Design review of a minibinder against a Bacillales helix-turn-helix transcriptional regulator

A tryptophan on one of the target's helices is the landmark of this site, which also takes in nearby lysines and arginines, a phenylalanine and two short loops. The target is a helix-turn-helix transcriptional regulator from Bacillales, possibly one domain of the full protein, and the binder is a helical miniprotein of 94 residues.

Target sequence: MSNTMDMGTNKQSRLKSFLEERGIKQKWLSEKAGITQGWLSKIVNGSEPKVMDAQKIARALGTTVDELWPLEEEGEQ

Starting binder sequence: SILERVFREGARDFVDLAKNGMGLPEGLDELYRLYVSIALKYPEGDFEELKREVRREFRRRGFSESLELPMINFARMYRREAARELAEARRRAQ

The predicted pose of the binder on its target:
């Protein structure tokens, strides 16, 4: 497995700002969503979550996947 | 009833966010009771009435604006969950 410095950052992720703006603790979120603190930390810092993890996070926060990871697609006028 | 149980589950999860996620130690009993009363008042039908009531009560009671959207969204999620459980209960009765 190659060790790459390119983290595959999700530039459209709003999770970090969502948590910071509301003062939401990552430890609480990891417990509520049922994901490890280490994995959540990576997601908060731009790693792309698996679909199920994104759904668990959004549900725990009382929001939607689309709010946290909006689509980046061009093509709408 | 299924509605009461599911809406109380939603209220607990919402209050848990407020208390443990956001560190808001005060007004939690009032938040819980408000959630349950509004959810039970608008258990189905047009969701806009529920949203308007949440917004009005937050203004009146002075709750943090940062909790308004979460209360609305938790109420929406658990309203859908209650509908699913009711449908399942009807299937098992057949």
């Amino acid at each position: 497995m190659s060790n790459t410095m390119d983290m595959g950052t999700n530039k459209q992720s709003r999770l970090k700002s969502f948590l910071e703006e509301r003062g939401i603790k990552q430890k609480w979120l990891s417990e509520k969503a049922g994901i490890t603190q280490g994995w959540l930390s990576k997601i908060v810092n731009g790693s792309e979550p698996k679909v199920m993890d994104a759904q668990k996070i959004a549900r725990a926060l009382g929001t939607t996947v689309d709010e946290l990871w909006p689509l980046e697609e061009e093509g709408e006028q | 009833s299924i509605l009461e149980r599911v809406f109380r589950e939603g209220a607990r999860d919402f209050v848990d966010l407020a208390k443990n996620g956001m560190g808001l130690p005060e007004g939690l009993d009032e938040l819980y009771r408000l959630y349950v009363s509004i959810a039970l008042k608008y258990p189905e039908g047009d969701f806009e009435e529920l949203k308007r009531e949440v917004r009005r009560e937050f203004r009146r009671r002075g709750f943090s604006e940062s909790l308004e959207l979460p209360m609305i969204n938790f109420a929406r999620m658990y309203r859908r969950e209650a509908a699913r459980e009711l449908a399942e209960a009807r299937r098992r009765a057949q």

At the start, binder helix 1 lies against the target's Ile24, Lys25, Trp28 and Lys32, while helix 4 meets its Arg59, Leu61 and Gly62. Each variant is made from, and compared with, the best design so far, called the working design. Every effect comes from comparing predicted interfaces, so structures and outcomes alike are computed rather than measured.

Variant 1. Asn73→Leu replaces a residue on binder helix 4 that rests against target Gly62 and hydrogen-bonds to its backbone. Taken alone, this variant is predicted to bind far more tightly than the starting design, and it becomes the working design. Leu73 trades those contacts for packing against target Phe18, while binder Asp13 loses its packing against target Lys32 but keeps the salt bridge. Covering an aromatic ring with a nonpolar side chain may be worth more here than the hydrogen bond.

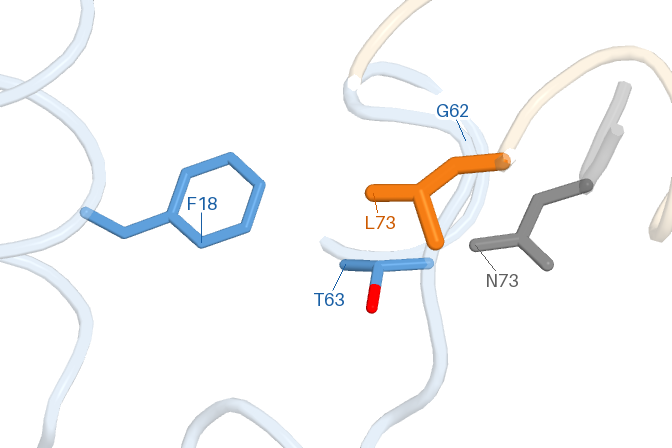
Asn73→Leu, with the old side chain in gray, the new one in orange, and target Phe18, Gly62 and Thr63 in blue. These views use one predicted model apiece and draw its polar contacts as dashes; the description keeps to bonds found in a majority of the models.

Variant 2. Tyr35→Phe removes a hydroxyl from binder helix 2, at a position with no lasting target contact. Next to the working design, the variant binds better in the prediction, and the mutation is carried forward. Phe35 also stays clear of the target, and binder Asp16 stops packing against target Trp28. The contacts do not explain the gain, which might arise within the binder's own fold.

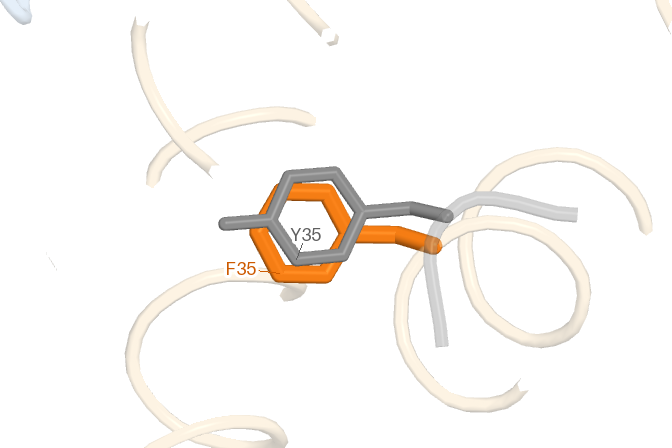
Tyr35→Phe, with no target residue near enough to be drawn.

Variant 3. Leu73→Asn restores the original binder residue where leucine, in the current model, only grazes target Gly62. The mutation appears to impair predicted binding severely, so leucine stays. Asn73 settles against Gly62 without its earlier hydrogen bond, and binder Asp16 again packs against target Trp28. The result agrees with variant 1 in suggesting that this region benefits from nonpolar cover, although leucine's faint contact does not account for so large a difference.

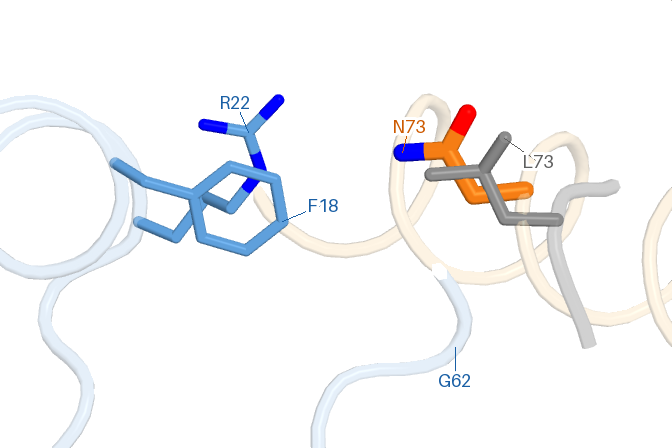
Leu73→Asn beside target Phe18, Arg22 and Gly62.

Variant 4. Tyr78→Trp enlarges an aromatic residue on binder helix 4 that just brushes target Arg59. With this mutation, the binder is expected to bind much less tightly, and tyrosine is retained. Trp78 makes the same marginal contact, so the interface offers no clear explanation. The larger ring may fit poorly among the binder's own side chains.

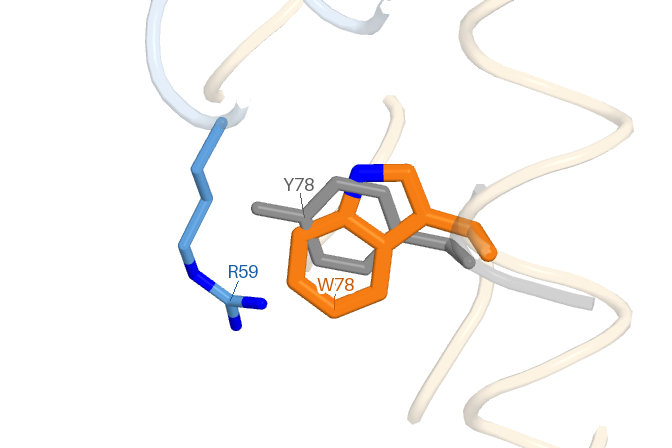
Tyr78→Trp near target Arg59.

Variant 5. Asp13→Leu puts a nonpolar side chain on binder helix 1 in place of one that forms a salt bridge with target Lys32. On its own, the variant is predicted to bind far less tightly than the working design and is set aside. It cannot be placed reliably on the target, so its contacts are unknown. Leucine cannot pair with lysine's positive charge, which suggests that the salt bridge helps position this helix.

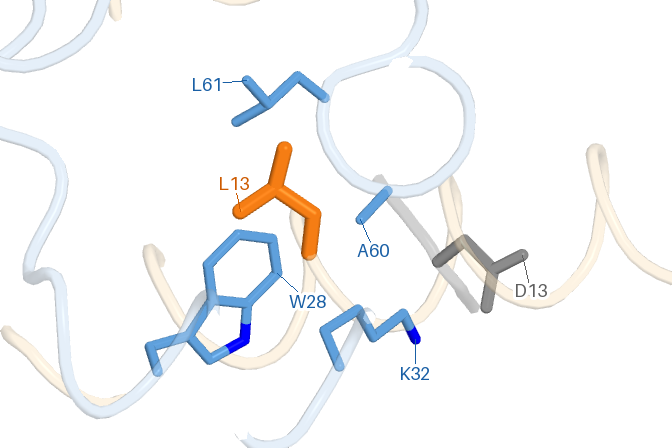
Asp13→Leu laid onto the earlier design's pose, with target Trp28, Lys32, Ala60 and Leu61.

Variant 6. Asn20→Phe and Leu73→Phe add two aromatic rings to the binder, where Asn20 lightly touches target Lys25 and Trp28 and Leu73 skims target Gly62. Next to the working design, the variant is computed to bind far worse, and neither mutation is kept. No dependable arrangement of the complex emerges. Either ring might crowd the interface, but their effects cannot be separated.

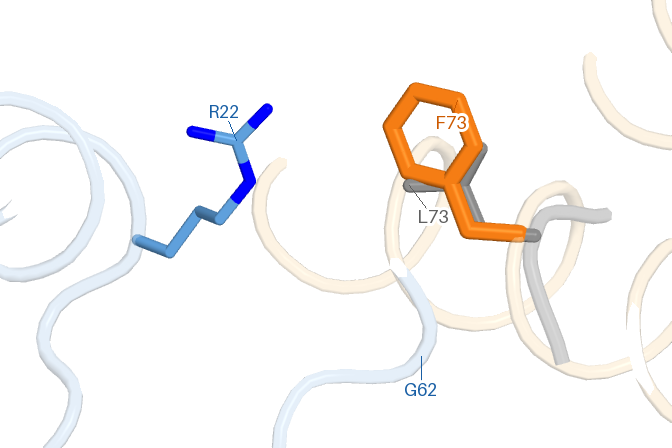
Leu73→Phe, one of the two mutations, with target Arg22 and Gly62.

Variant 7. Pro70→Gln and Leu73→Asn both alter binder helix 4, where Pro70 has no persistent target contact and Leu73 grazes target Gly62. Together they appear to improve predicted binding, and both enter the working design. Gln70 packs against target Phe18 and Arg22 and hydrogen-bonds to Arg22 and the backbone of target Leu61, while Asn73 rests on Gly62. Binder Ser66 also gains packing against Arg22 and a hydrogen bond to the backbone of target Glu21. Because Leu73→Asn alone does badly in the same background (variant 3), the gain probably comes from Pro70→Gln. Glutamine can both donate and accept hydrogen bonds, and it may supply the cover for Phe18 that leucine gives in variant 1.

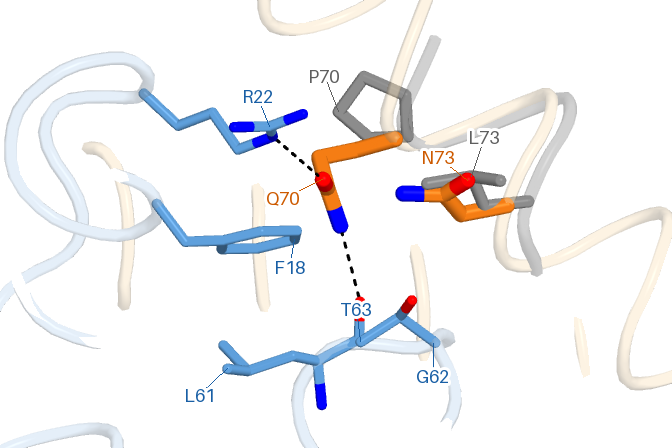
Pro70→Gln and Leu73→Asn among target Phe18, Arg22, Leu61, Gly62 and Thr63.

Variant 8. Met77→Val shortens a side chain on binder helix 4 that lies against target Arg59 and Gly62. With this mutation, the modelled binder appears to bind less tightly, so methionine stays. Val77 still meets Gly62 but no longer reaches Arg59. The loss may reflect that shorter reach, along with the weaker helix preference of a β-branched residue.

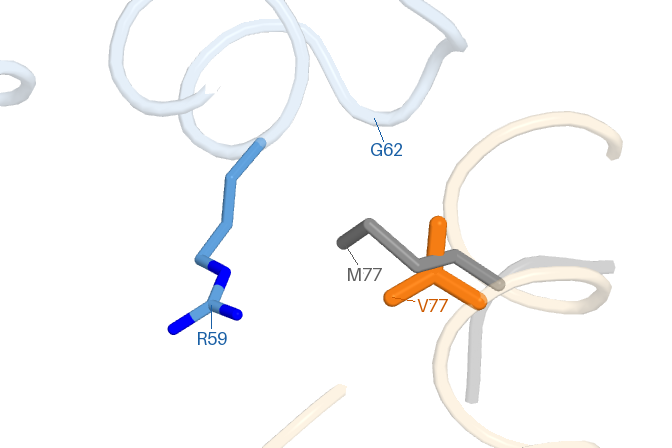
Met77→Val beside target Arg59 and Gly62.

Variant 9. Gly23→Pro changes a binder loop residue that makes glancing contact with target Lys25. Taken alone, the variant is expected to bind much less tightly than the working design and is dropped. Pro23 has no sustained contact with the target. So small a lost contact seems an insufficient cause, and proline's restricted backbone more likely distorts the loop following helix 1.

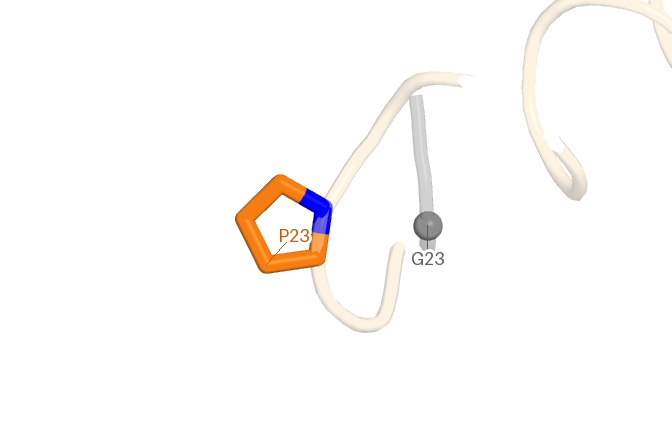
Gly23→Pro, with the old binder laid onto the new pose and no target residue close enough to draw.

Variant 10. Ser66→Ala and Phe74→Ile trim two residues on binder helix 4. Ser66 hydrogen-bonds to the backbone of target Glu21 and leans on Arg22, while Phe74 covers target Leu61 and Gly62. Next to the working design, the variant is predicted to bind about equally well, and it is not adopted. Ala66 keeps the Arg22 contact without the hydrogen bond, and Ile74 only brushes Gly62. Both the hydroxyl and the ring seem dispensable, though one mutation could be offsetting the other.

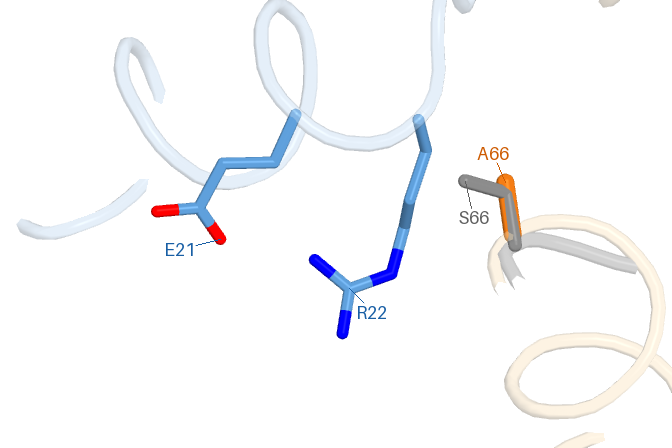
Ser66→Ala, one of the two mutations, with target Glu21 and Arg22.

Variant 11. Asp13→Leu is now tried in the binder carrying Gln70, where Asp13 still pairs with target Lys32. The mutation appears to impair computed binding greatly, and aspartate is retained. As in variant 5, the model finds no trustworthy placement for the binder. The added contacts on helix 4 seem unable to make up for removing this charge from helix 1.

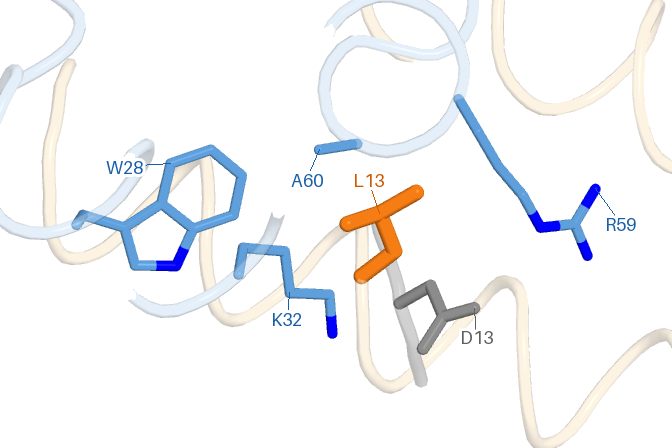
Asp13→Leu superimposed on the earlier design's pose, with target Trp28, Lys32, Arg59 and Ala60.

Variant 12. Asp16→Glu lengthens an acidic residue on binder helix 1 that hydrogen-bonds to target Trp28 and forms a salt bridge with target Lys32. With this mutation, the binder is predicted to bind about as tightly, and the working design is unchanged. Glu16 preserves both interactions, and both it and binder Asn20 gain packing against Trp28. The position apparently has room for another methylene, though the added packing brings no evident benefit.

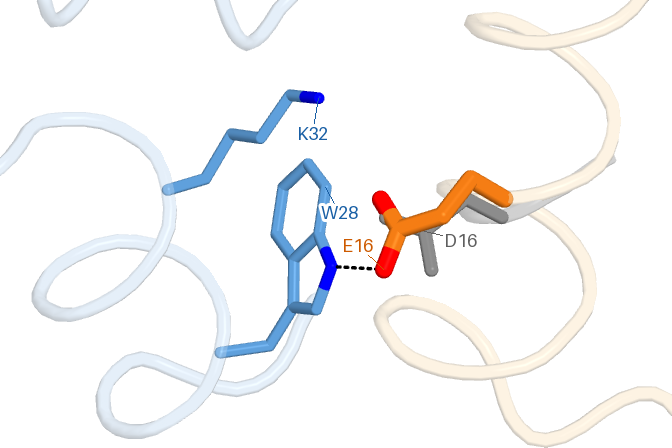
Asp16→Glu beside target Trp28 and Lys32.

Variant 13. Asp16→Asn removes the charge from that same binder residue, the partner of target Trp28 and Lys32, while keeping its size. Taken alone, the variant may well bind as tightly as the working design, according to the prediction, and aspartate stays. Asn16 keeps the hydrogen bond to Trp28 and loses the salt bridge. That bridge thus seems optional, perhaps because binder Asp13 already pairs with Lys32.

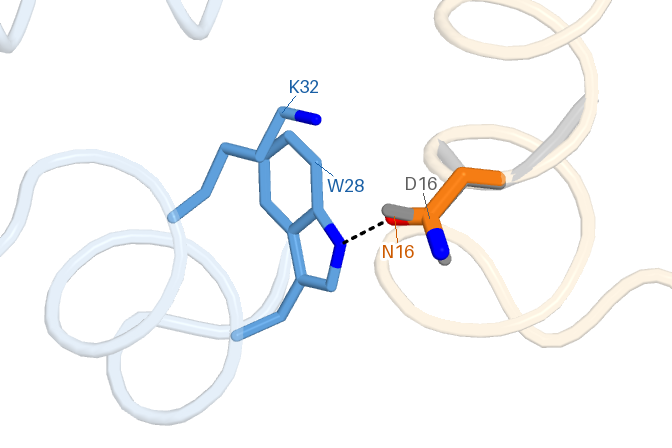
Asp16→Asn beside target Trp28 and Lys32.

Variant 14. Gly21→Gln and Gln70→Leu alter both of the binder's contact helices. Gly21 makes a backbone-to-backbone hydrogen bond with target Lys25, while Gln70 lies against target Phe18 and Arg22 and hydrogen-bonds to Arg22 and the Leu61 backbone. Next to the working design, the variant is expected to bind far worse and is discarded. Its position on the target is too uncertain for contacts to be read. A side chain at 21 could obstruct the close approach of the backbones, and leucine cannot make glutamine's hydrogen bonds, but neither cause is isolated.

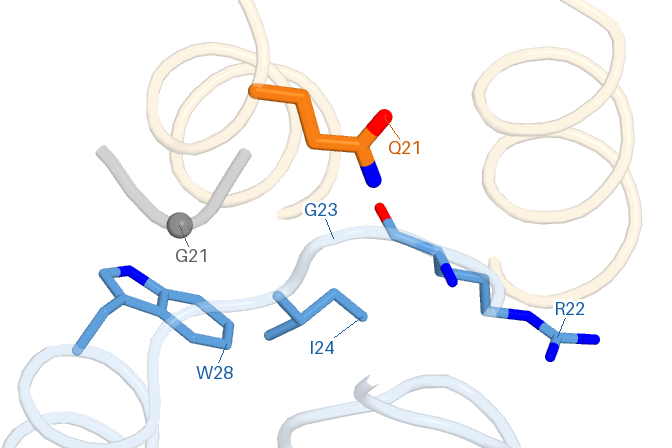
Gly21→Gln, with the variant laid onto the earlier design's pose near target Arg22, Gly23, Ile24 and Trp28.

Variant 15. Asp16→Arg reverses the charge of a binder residue bonded to target Trp28 and Lys32, and Tyr78→Asp replaces a ring that skims target Arg59. The pair appears to weaken predicted binding sharply, and neither mutation is carried forward. The model yields no reliable complex. Arginine might repel Lys32, or losing the tyrosine might unsettle the binder's fold, and this variant cannot distinguish the two.

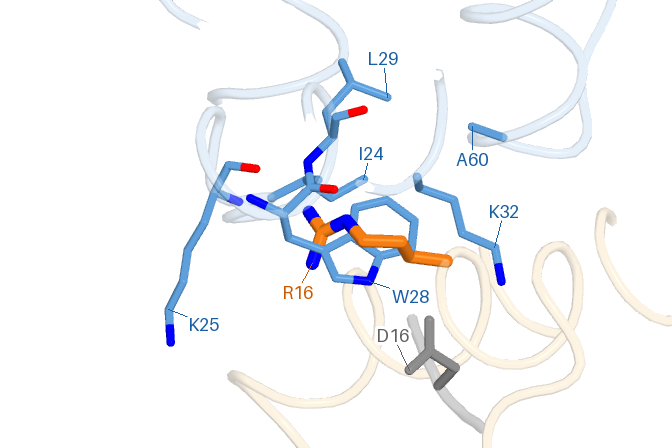
Asp16→Arg, with the variant laid onto the earlier design's pose among target residues including Ile24, Lys25, Trp28 and Lys32.

Variant 16. Asp13→Tyr puts a large, neutral ring where the binder forms a salt bridge with target Lys32. With this mutation, the binder is computed to bind far less tightly, so Asp13 remains. Tyr13 finds no stable contact with the target. Together with the two leucine results, this points to a need for negative charge here, although the greater bulk of both replacements could also matter.

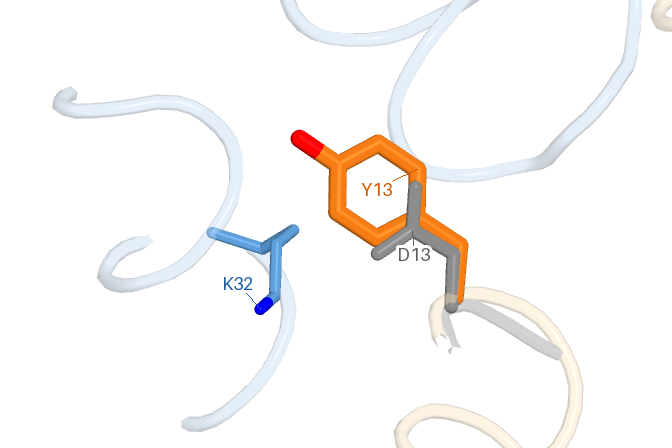
Asp13→Tyr near target Lys32.

Variant 17. Leu17→Met and Met77→Trp change two nonpolar binder contacts, Leu17 with target Ile24 and Trp28, and Met77 with target Arg59 and Gly62. Taken as a whole, the variant is predicted to bind less tightly than the working design and is not kept. Met17 retains only Trp28, Trp77 retains only Arg59, and binder Met22 loses its contact with Ile24. Poorer cover of Ile24 or Gly62 is a plausible cause, but neither mutation can be blamed alone.

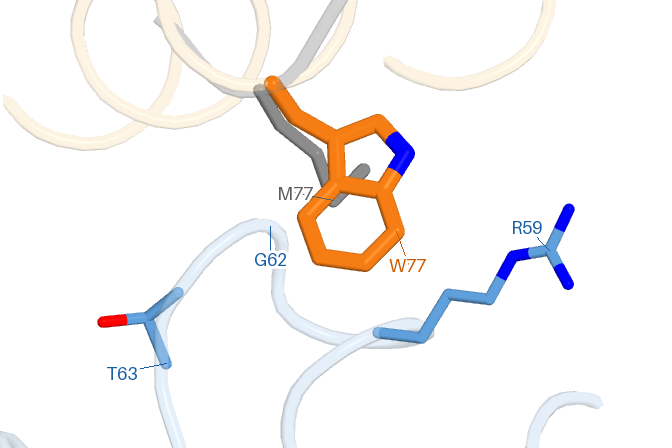
Met77→Trp, one of the two mutations, with target Arg59, Gly62 and Thr63.

The best design overall is variant 7, which is predicted to bind far better than the start and has a confidently modelled interface. It carries Tyr35→Phe and Pro70→Gln, with position 73 back at its original asparagine.

Final binder sequence: SILERVFREGARDFVDLAKNGMGLPEGLDELYRLFVSIALKYPEGDFEELKREVRREFRRRGFSESLELQMINFARMYRREAARELAEARRRAQ

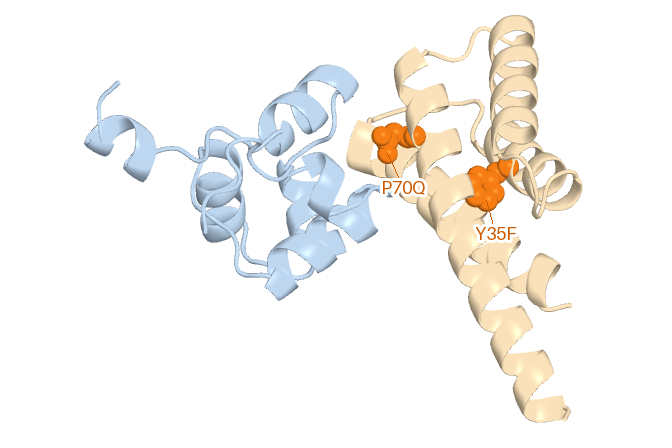
The whole final complex, with the target in pale blue, the binder in pale orange, and the side chains that differ from the start as orange spheres.

On binder helix 1, the predictions favor aspartate at 13 opposite target Lys32, since both leucine and tyrosine are very costly there. Position 16 accepts aspartate, glutamate or asparagine, all of which hydrogen-bond to target Trp28. The favored design also covers target Ile24 with Leu17 and Met22, and bonds to the target's Lys25 backbone through Gly21, although none of these three binder residues is tested alone.

On helix 4, the predictions favor glutamine at 70, where it reaches target Phe18 and hydrogen-bonds to Arg22 and the Leu61 backbone. Leucine is preferred to asparagine at 73 while position 70 is proline, and its combination with Gln70 is untested. Long, flexible methionine suits position 77, spanning target Arg59 and Gly62, whereas 66 and 74 tolerate smaller side chains, at least together. Away from the interface, phenylalanine is preferred to tyrosine at 35.

Besides leucine or tyrosine at binder position 13, the predictions argue against proline at 23, valine at 77 and tryptophan at 78. They also disfavor Phe20 with Phe73, Gln21 with Leu70, Arg16 with Asp78, and Met17 with Trp77, though that evidence applies only to each pair as a whole.